Designing a minibinder against a DUF4160 domain-containing protein

The target is a DUF4160 domain-containing protein from Caulobacteraceae.

Target sequence: MNVHQPRPDTPLEEEDFFDMANLRPKSTGLPMTVWVSHRGRARHDARVKVCRTPGDRMDVDDLAVVGIRPTATLIDGPLDPASLKLIQRWIALNESVLIGYWNGDLDTAEMIQGLEPL

Starting binder: QRRRRRREEGMSPAERAVLEEYRRLVREVRRLKAQPNKDAETEQRIELLQNVIIQLFDILQVFKILRQQ

The predicted pose of the binder on its target:
């Protein structure tokens, strides 16, 4: 049996979450888990990745994407409309902190400390 | 590629073990989700694994915060 499969040490798609901050419902007041990151090498503006299913779950292949500015807008769905409204409120409440993290002005601990729950 | 290797080379054995388990579970979820006509037992296993994955990710986040201090 020939098993010649390269092991992906850090494939970008799998490892994008390694560099992201994990924000749980208990800390955000949202019904689902969301993730945010520094800009890094991104060519797009700041975004929040959103688990489509409520609770403390992570599925790297099944997320919605919501932009942060100029207004919080669904970039890649689908996402339940009630959930989207909650996320839009949370983003608007926290925009300056989320953008500060994206720009690298805040580290992960500073960003988490600066966030306000719904 | 060289920056990623530097990061991983600086990890303690404990952090590396967590990262490797995280990667293994992500691959297992992908395998299970690729099955056609999944029964309830498989769906429950996927949900369980997704919950374990986020807990491993929480641990990785703690290591990340400590390195930033």
């Amino acid at each position: 049996m020939n098993v010649h499969q390269p092991r992906p040490d850090t494939p970008l798609e799998e490892e994008d979450f390694f560099d992201m901050a994990n924000l749980r419902p208990k800390s955000t007041g949202l019904p689902m888990t969301v993730w945010v990151s520094h800009r890094g090498r991104a060519r797009h503006d700041a975004r929040v990745k959103v688990c489509r299913t409520p609770g403390d779950r992570m599925d790297v292949d099944d997320l919605a994407v919501v932009g942060i500015r100029p207004t919080a807008t669904l970039i890649d769905g689908p996402l339940d409309p009630a959930s989207l409204k909650l996320i839009q409120r949370w983003i608007a409440l926290n925009e300056s902190v989320l953008i500060g993290y994206w720009n690298g002005d805040l580290d992960t601990a500073e960003m988490i400390q600066g966030l306000e729950p719904l | 590629q060289r920056r990623r290797r530097r990061r991983e080379e600086g990890m303690s054995p404990a952090e590396r073990a967590v990262l490797e388990e995280y990667r293994r579970l992500v691959r297992e979820v992908r395998r299970l989700k690729a099955q056609p006509n999944k029964d309830a037992e498989t769906e429950q296993r996927i949900e369980l694994l997704q919950n374990v994955i986020i807990q491993l990710f929480d641990i990785l986040q703690v290591f990340k915060i400590l390195r930033q201090q």

All structures and outcomes here are computed predictions, with no binding measured.

Step 1. Problem: The binder's loop residue Arg7 touches target Phe18 and forms a salt bridge with Asp19, while Gln68, in the binder's second helix, touches target Asp107 and hydrogen-bonds to Thr108. What does Arg7Lys/Gln68Glu do? Solution: The modelled interface improves, and this becomes the current lead. Lys7 has no lasting contact, and Glu68 keeps the glutamine's contacts despite the nearby negative charge of target Asp107. A carboxylate may accept stronger hydrogen bonds from target Thr108, but neither substitution can be credited alone.

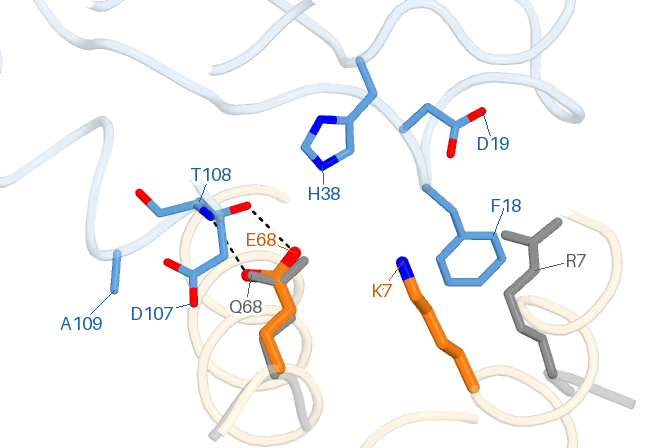
Arg7Lys/Gln68Glu, with old side chains in gray, new ones in orange, and target residues including Phe18, Asp19, Asp107 and Thr108 in blue. Only one of the repeated predictions is pictured each time, with dashes for its possible hydrogen bonds; some don't hold up in repeat predictions, and the text doesn't count them.

Step 2. Problem: In the binder, first-helix Leu19 rests against target Phe18, and second-helix Asp58 hydrogen-bonds to target Asn22 and pairs with Arg24. How does Leu19Phe/Asp58Glu fare? Solution: The prediction hardly changes, so the lead stays. Phe19 touches target Glu15 as well as Phe18, while Glu58 keeps the salt bridge but loses the hydrogen bond. The effects may be small, or may cancel.

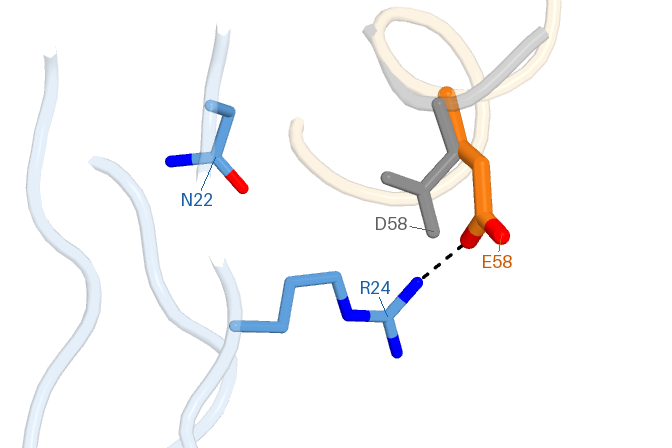
Asp58Glu beside target Asn22 and Arg24.

Step 3. Problem: Binder Val26, in the first helix, grazes target Val60, and the binder's last residue, Gln69, grazes target Ala109. What follows from Val26Tyr/Gln69Trp? Solution: The pair comes out behind in the prediction and is dropped. Tyr26 lies against target Val60, but Trp69 finds no stable partner, and binder Asn51 loses its hydrogen bond to the backbone of target Asp56. Added bulk at either site might disturb the seating of the second helix.

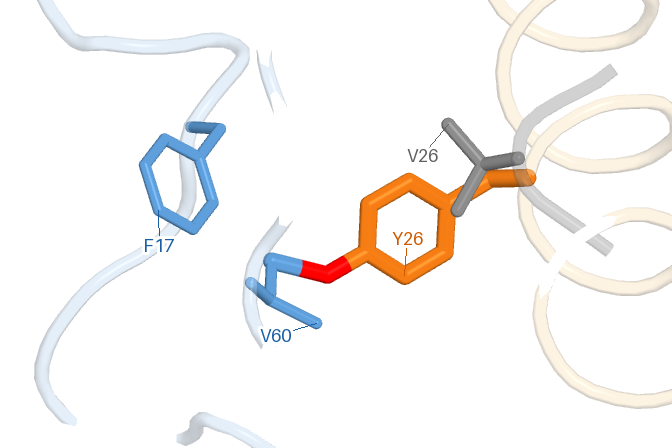
Val26Tyr with target Phe17 and Val60.

Step 4. Problem: Binder Ile53, in the second helix, sits against target Met58. What happens with Ile53Arg? Solution: The modelled interaction gets weaker, and isoleucine stays. Arg53 hydrogen-bonds to the backbone of target Met58 and touches Val60, while binder Asn51 again loses its bond. A charged side chain probably makes a poor replacement for nonpolar cover over the methionine.

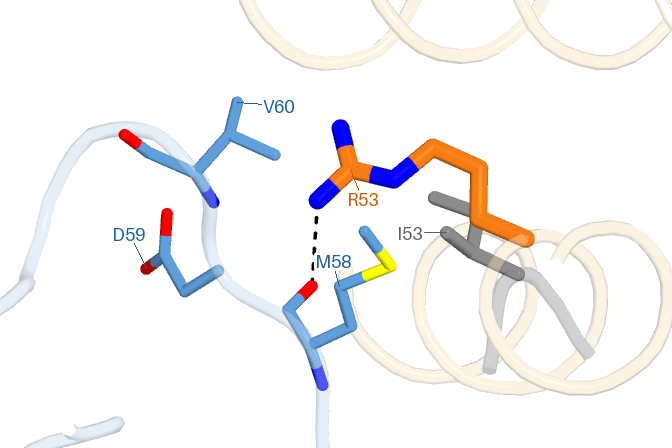
Ile53Arg near target Met58, Asp59 and Val60.

Step 5. Problem: Binder Glu68 hydrogen-bonds to the backbone and side chain of target Thr108, close to the acidic Asp107. What does the charge reversal Glu68Lys bring? Solution: The modelled interface deteriorates sharply, so the lead keeps glutamate. Lys68 holds no steady contact, even with target Asp107. Lysine cannot accept hydrogen bonds, which seems to matter more here than carrying a complementary charge.

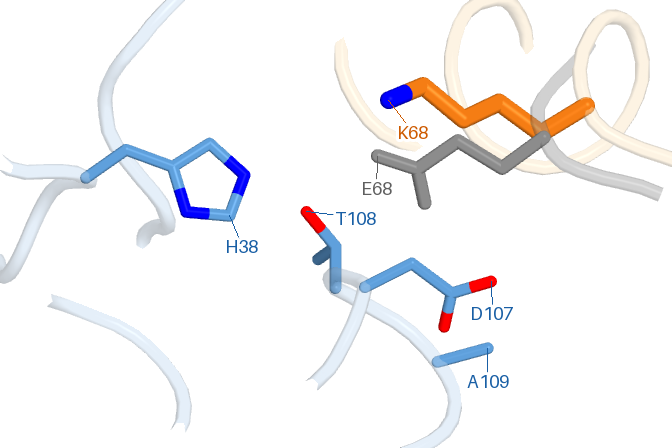
Glu68Lys with target His38, Asp107, Thr108 and Ala109.

Step 6. Problem: Binder Glu47, in the second helix, lies against target Arg57. Does removing its charge with Glu47Gln matter? Solution: Predicted binding is about the same, and the substitution is not kept. Gln47 touches the same arginine, suggesting that this contact does not require a negative charge.

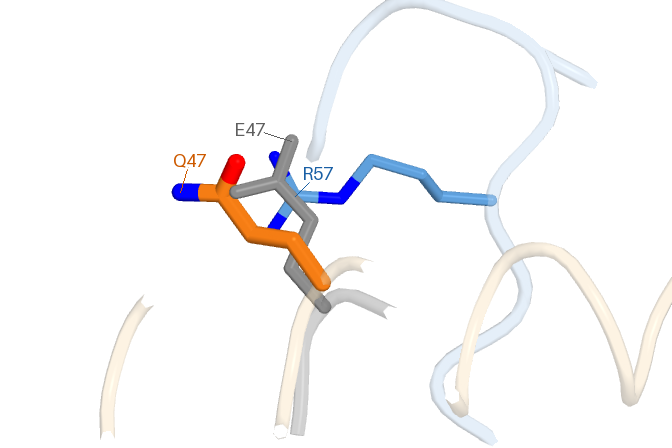
Glu47Gln beside target Arg57.

Step 7. Problem: Binder Phe57, in the second helix, nestles among target Phe17, Asn22, Trp35 and Met58. How does Phe57Leu compare? Solution: It is predicted to bind more tightly and becomes the current lead. Leu57 still touches target Phe17, Trp35 and Met58, and binder Gln50 regains a backbone hydrogen bond with that methionine, lost in step 1. The smaller hydrophobic side chain may let the helix settle more comfortably.

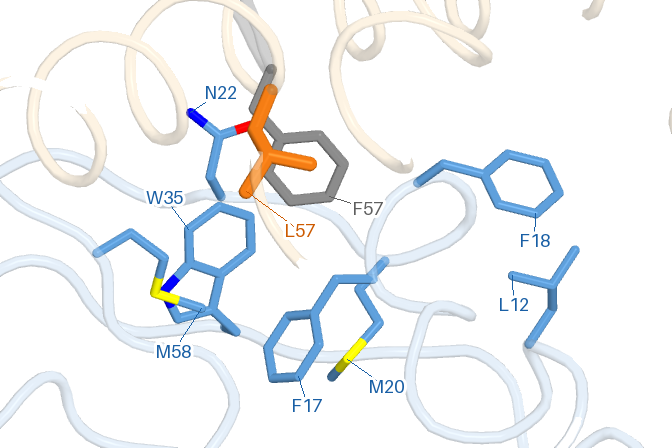
Phe57Leu among target residues including Phe17, Asn22, Trp35 and Met58.

Step 8. Problem: Binder Arg4, in the opening loop, touches target Leu12. What is the effect of Arg4Ile? Solution: The prediction is essentially level, leaving the lead in place. Ile4 makes no persistent contact, so the arginine's contact probably contributes little.

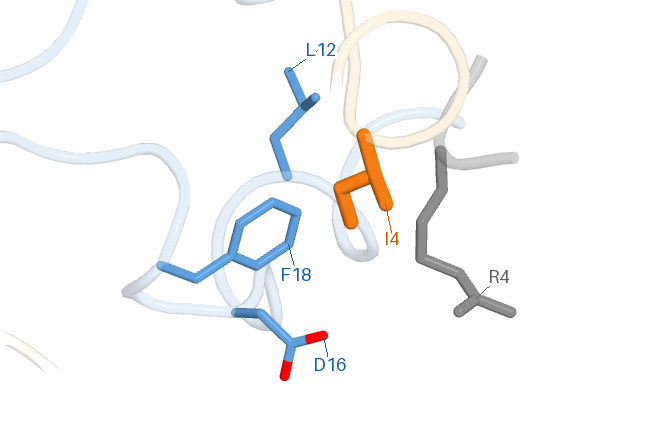
Arg4Ile with target Leu12, Asp16 and Phe18.

Step 9. Problem: From the second helix, binder Asn51 hydrogen-bonds to the backbone of target Asp56. What does Asn51Thr change? Solution: The modelled interaction is about as strong as before, and asparagine stays. Thr51 only brushes target Asp56 and Arg57. The hydrogen bond appears dispensable, so its loss alone is unlikely to explain steps 3 and 4.

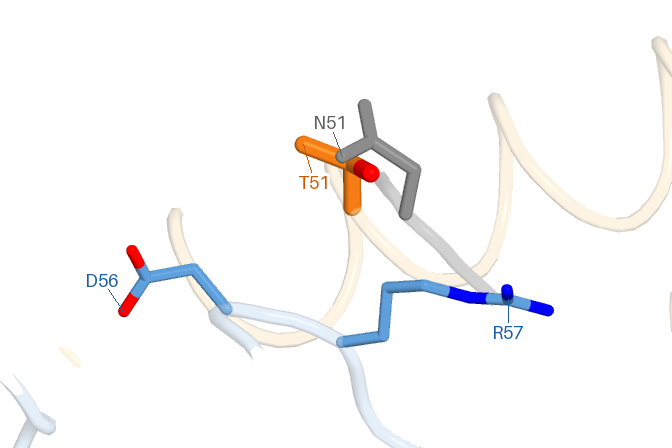
Asn51Thr next to target Asp56 and Arg57.

Step 10. Problem: Binder Gln50, in the second helix, touches target Arg57 and Met58, hydrogen-bonding to the first and sharing a backbone bond with the second. How does Gln50Phe fare? Solution: It roughly ties in the prediction and is not adopted. Phe50 loses those bonds but lies across target Arg57, Met58 and Asp59. The ring's broad surface may make up the difference.

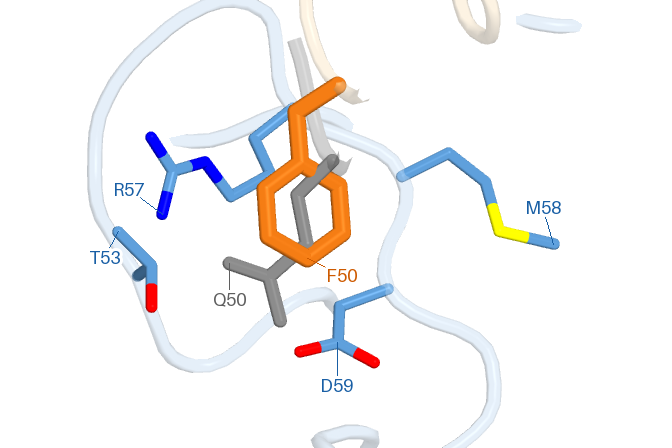
Gln50Phe with target Thr53, Arg57, Met58 and Asp59.

Step 11. Problem: Binder Gln61, in the second helix, touches target Ala21 and Asn22 and hydrogen-bonds to the latter's backbone. What comes of Gln61His? Solution: It comes out ahead in the prediction and is now the current lead. His61 keeps the same contacts, while binder Tyr22 reaches target Val60 and binder Arg67 pairs with target Asp19. The more rigid ring may hold the hydrogen bond in place better, though the local contacts do not show why it helps.

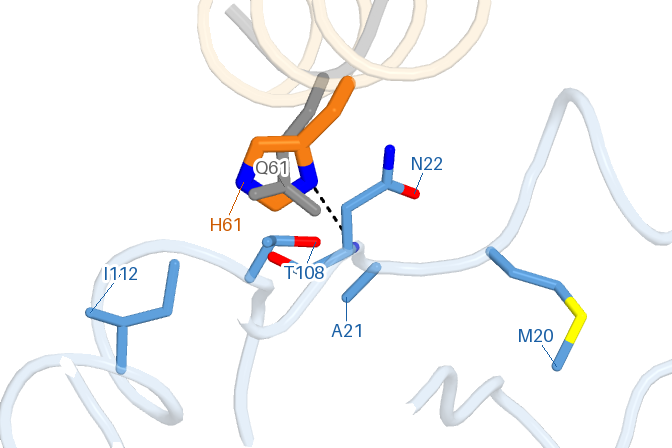
Gln61His with target Met20, Ala21, Asn22, Thr108 and Ile112.

Step 12. Problem: Binder Lys7 has no stable partner, whereas binder Ile54, in the second helix, touches target Trp35, Asp56, Arg57 and Met58. What does Lys7Arg/Ile54Thr do? Solution: The design is predicted to bind more weakly and is set aside. Arg7 stays unengaged, and Thr54 retains only target Met58, adding a hydrogen bond to its backbone. Lost packing at position 54 is the likelier cause, although this step cannot separate the substitutions.

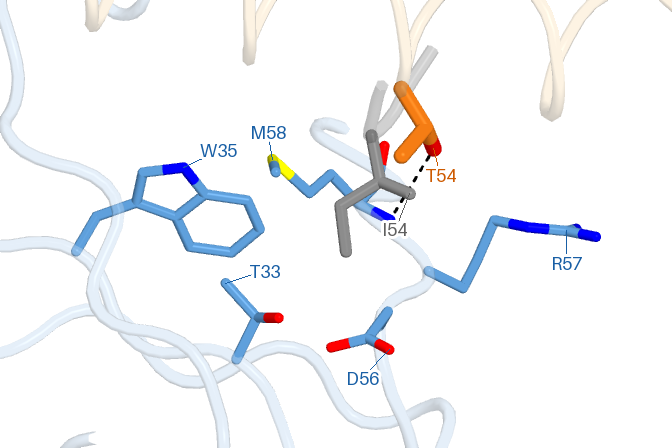
Ile54Thr among target Thr33, Trp35, Asp56, Arg57 and Met58.

Step 13. Problem: Binder Gln50 still hydrogen-bonds to target Arg57 and, backbone to backbone, to Met58. What about Gln50Leu? Solution: The modelled interface deteriorates, and glutamine remains. Leu50 touches target Arg57, Met58 and Asp59 and keeps the backbone bond, but loses the bond to the arginine. Phenylalanine lost that too without penalty in an earlier lead, so perhaps leucine offers too little surface to compensate.

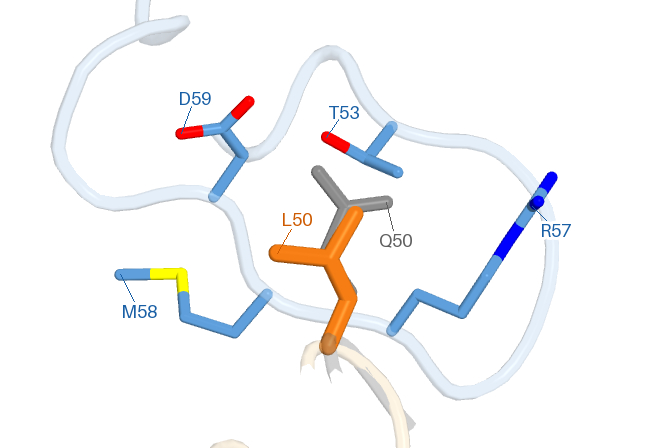
Gln50Leu with target Thr53, Arg57, Met58 and Asp59.

Step 14. Problem: Binder Asp58 makes a hydrogen bond to target Asn22 and a salt bridge with Arg24. What results from Asp58Ile? Solution: The modelled interaction gets much weaker, and the lead is unchanged. Ile58 touches target Arg24 but makes neither polar interaction. Since glutamate kept the salt bridge without the hydrogen bond in step 2, and that pair was tolerated, the missing charge is probably the main cost.

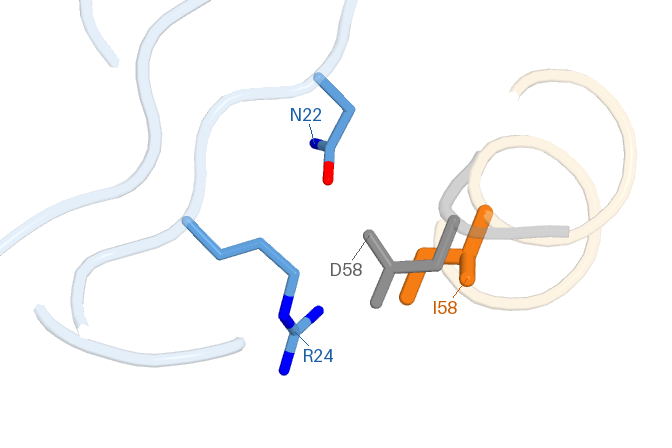
Asp58Ile beside target Asn22 and Arg24.

Step 15. Problem: In the binder's second helix, Lys64 forms a salt bridge with target Asp19 and Glu68 hydrogen-bonds to target Thr108. How does Lys64Arg/Glu68Asp, which preserves both charges, turn out? Solution: It falls far behind in the prediction and is discarded. The binder shifts on the target. Arg64 keeps the salt bridge and touches target Phe18, but Asp68 has no lasting contact. Aspartate may be too short to reach target Thr108, though the arginine could also drive the shift.

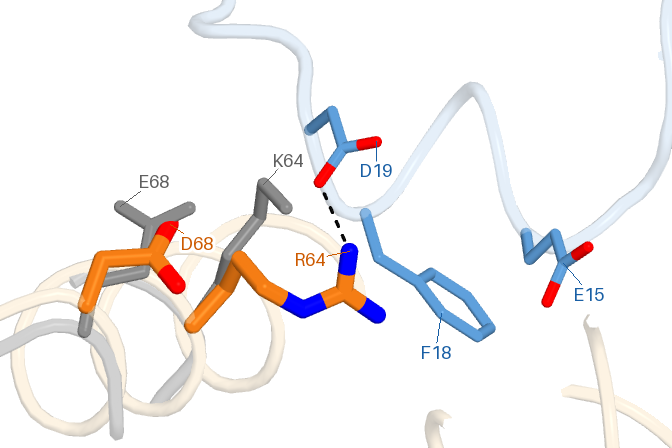
Lys64Arg/Glu68Asp, with the old binder overlaid on the new pose, near target Glu15, Phe18 and Asp19.

Step 16. Problem: Binder Ile54 lies against target Trp35 and the loop from Asp56 to Met58. What does Ile54Thr do alone? Solution: It is predicted to bind more weakly, so isoleucine is retained. Thr54 again touches only target Met58 and bonds to its backbone. This substitution suffices for a setback like that of step 12, probably because the new bond cannot repay the lost nonpolar packing.

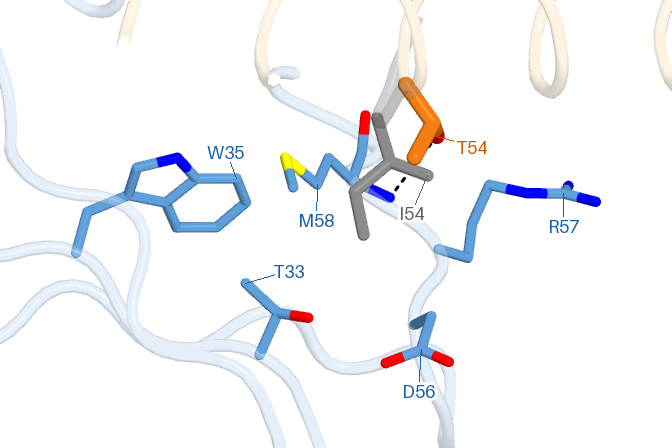
Ile54Thr alone, with target Thr33, Trp35, Asp56, Arg57 and Met58.

The best design overall is the lead from step 11, carrying Arg7Lys/Phe57Leu/Gln61His/Gln68Glu. It comes out far ahead of the start in the prediction, and its interface is modelled with confidence.

Final binder: QRRRRRKEEGMSPAERAVLEEYRRLVREVRRLKAQPNKDAETEQRIELLQNVIIQLLDILHVFKILREQ

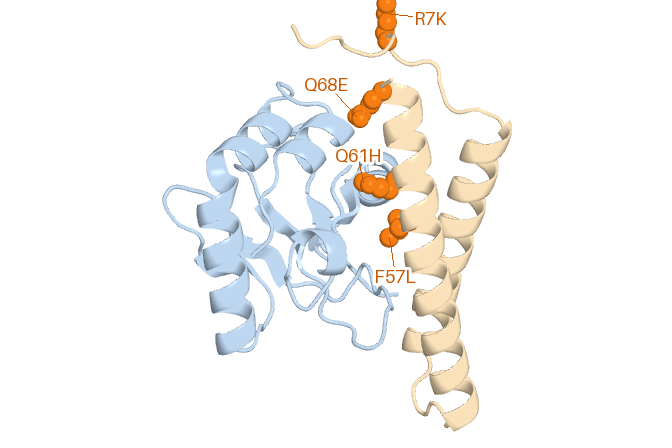
The final complex, with the target in pale blue, the binder in pale orange and side chains that differ from the start as orange spheres.

The predictions favor an interface carried by the binder's second helix, with a nonpolar core of Ile53, Ile54 and Leu57 covering target Met58, Trp35 and Phe17. Leucine does better than phenylalanine at binder position 57. Around this core, they favor an acid at binder position 58 facing target Arg24, histidine at 61 against target Ala21 and Asn22, and glutamate at 68, apparently for its reach and ability to accept hydrogen bonds from target Thr108.

Binder positions 4, 47 and 51 tolerate the substitutions tried, and position 50 accepts glutamine or phenylalanine better than leucine. The predictions argue against arginine at 53, threonine at 54 and especially isoleucine at 58 or lysine at 68. They also disfavor Val26Tyr/Gln69Trp and, strongly, Lys64Arg/Glu68Asp, a reminder that keeping a charge does not guarantee keeping a contact.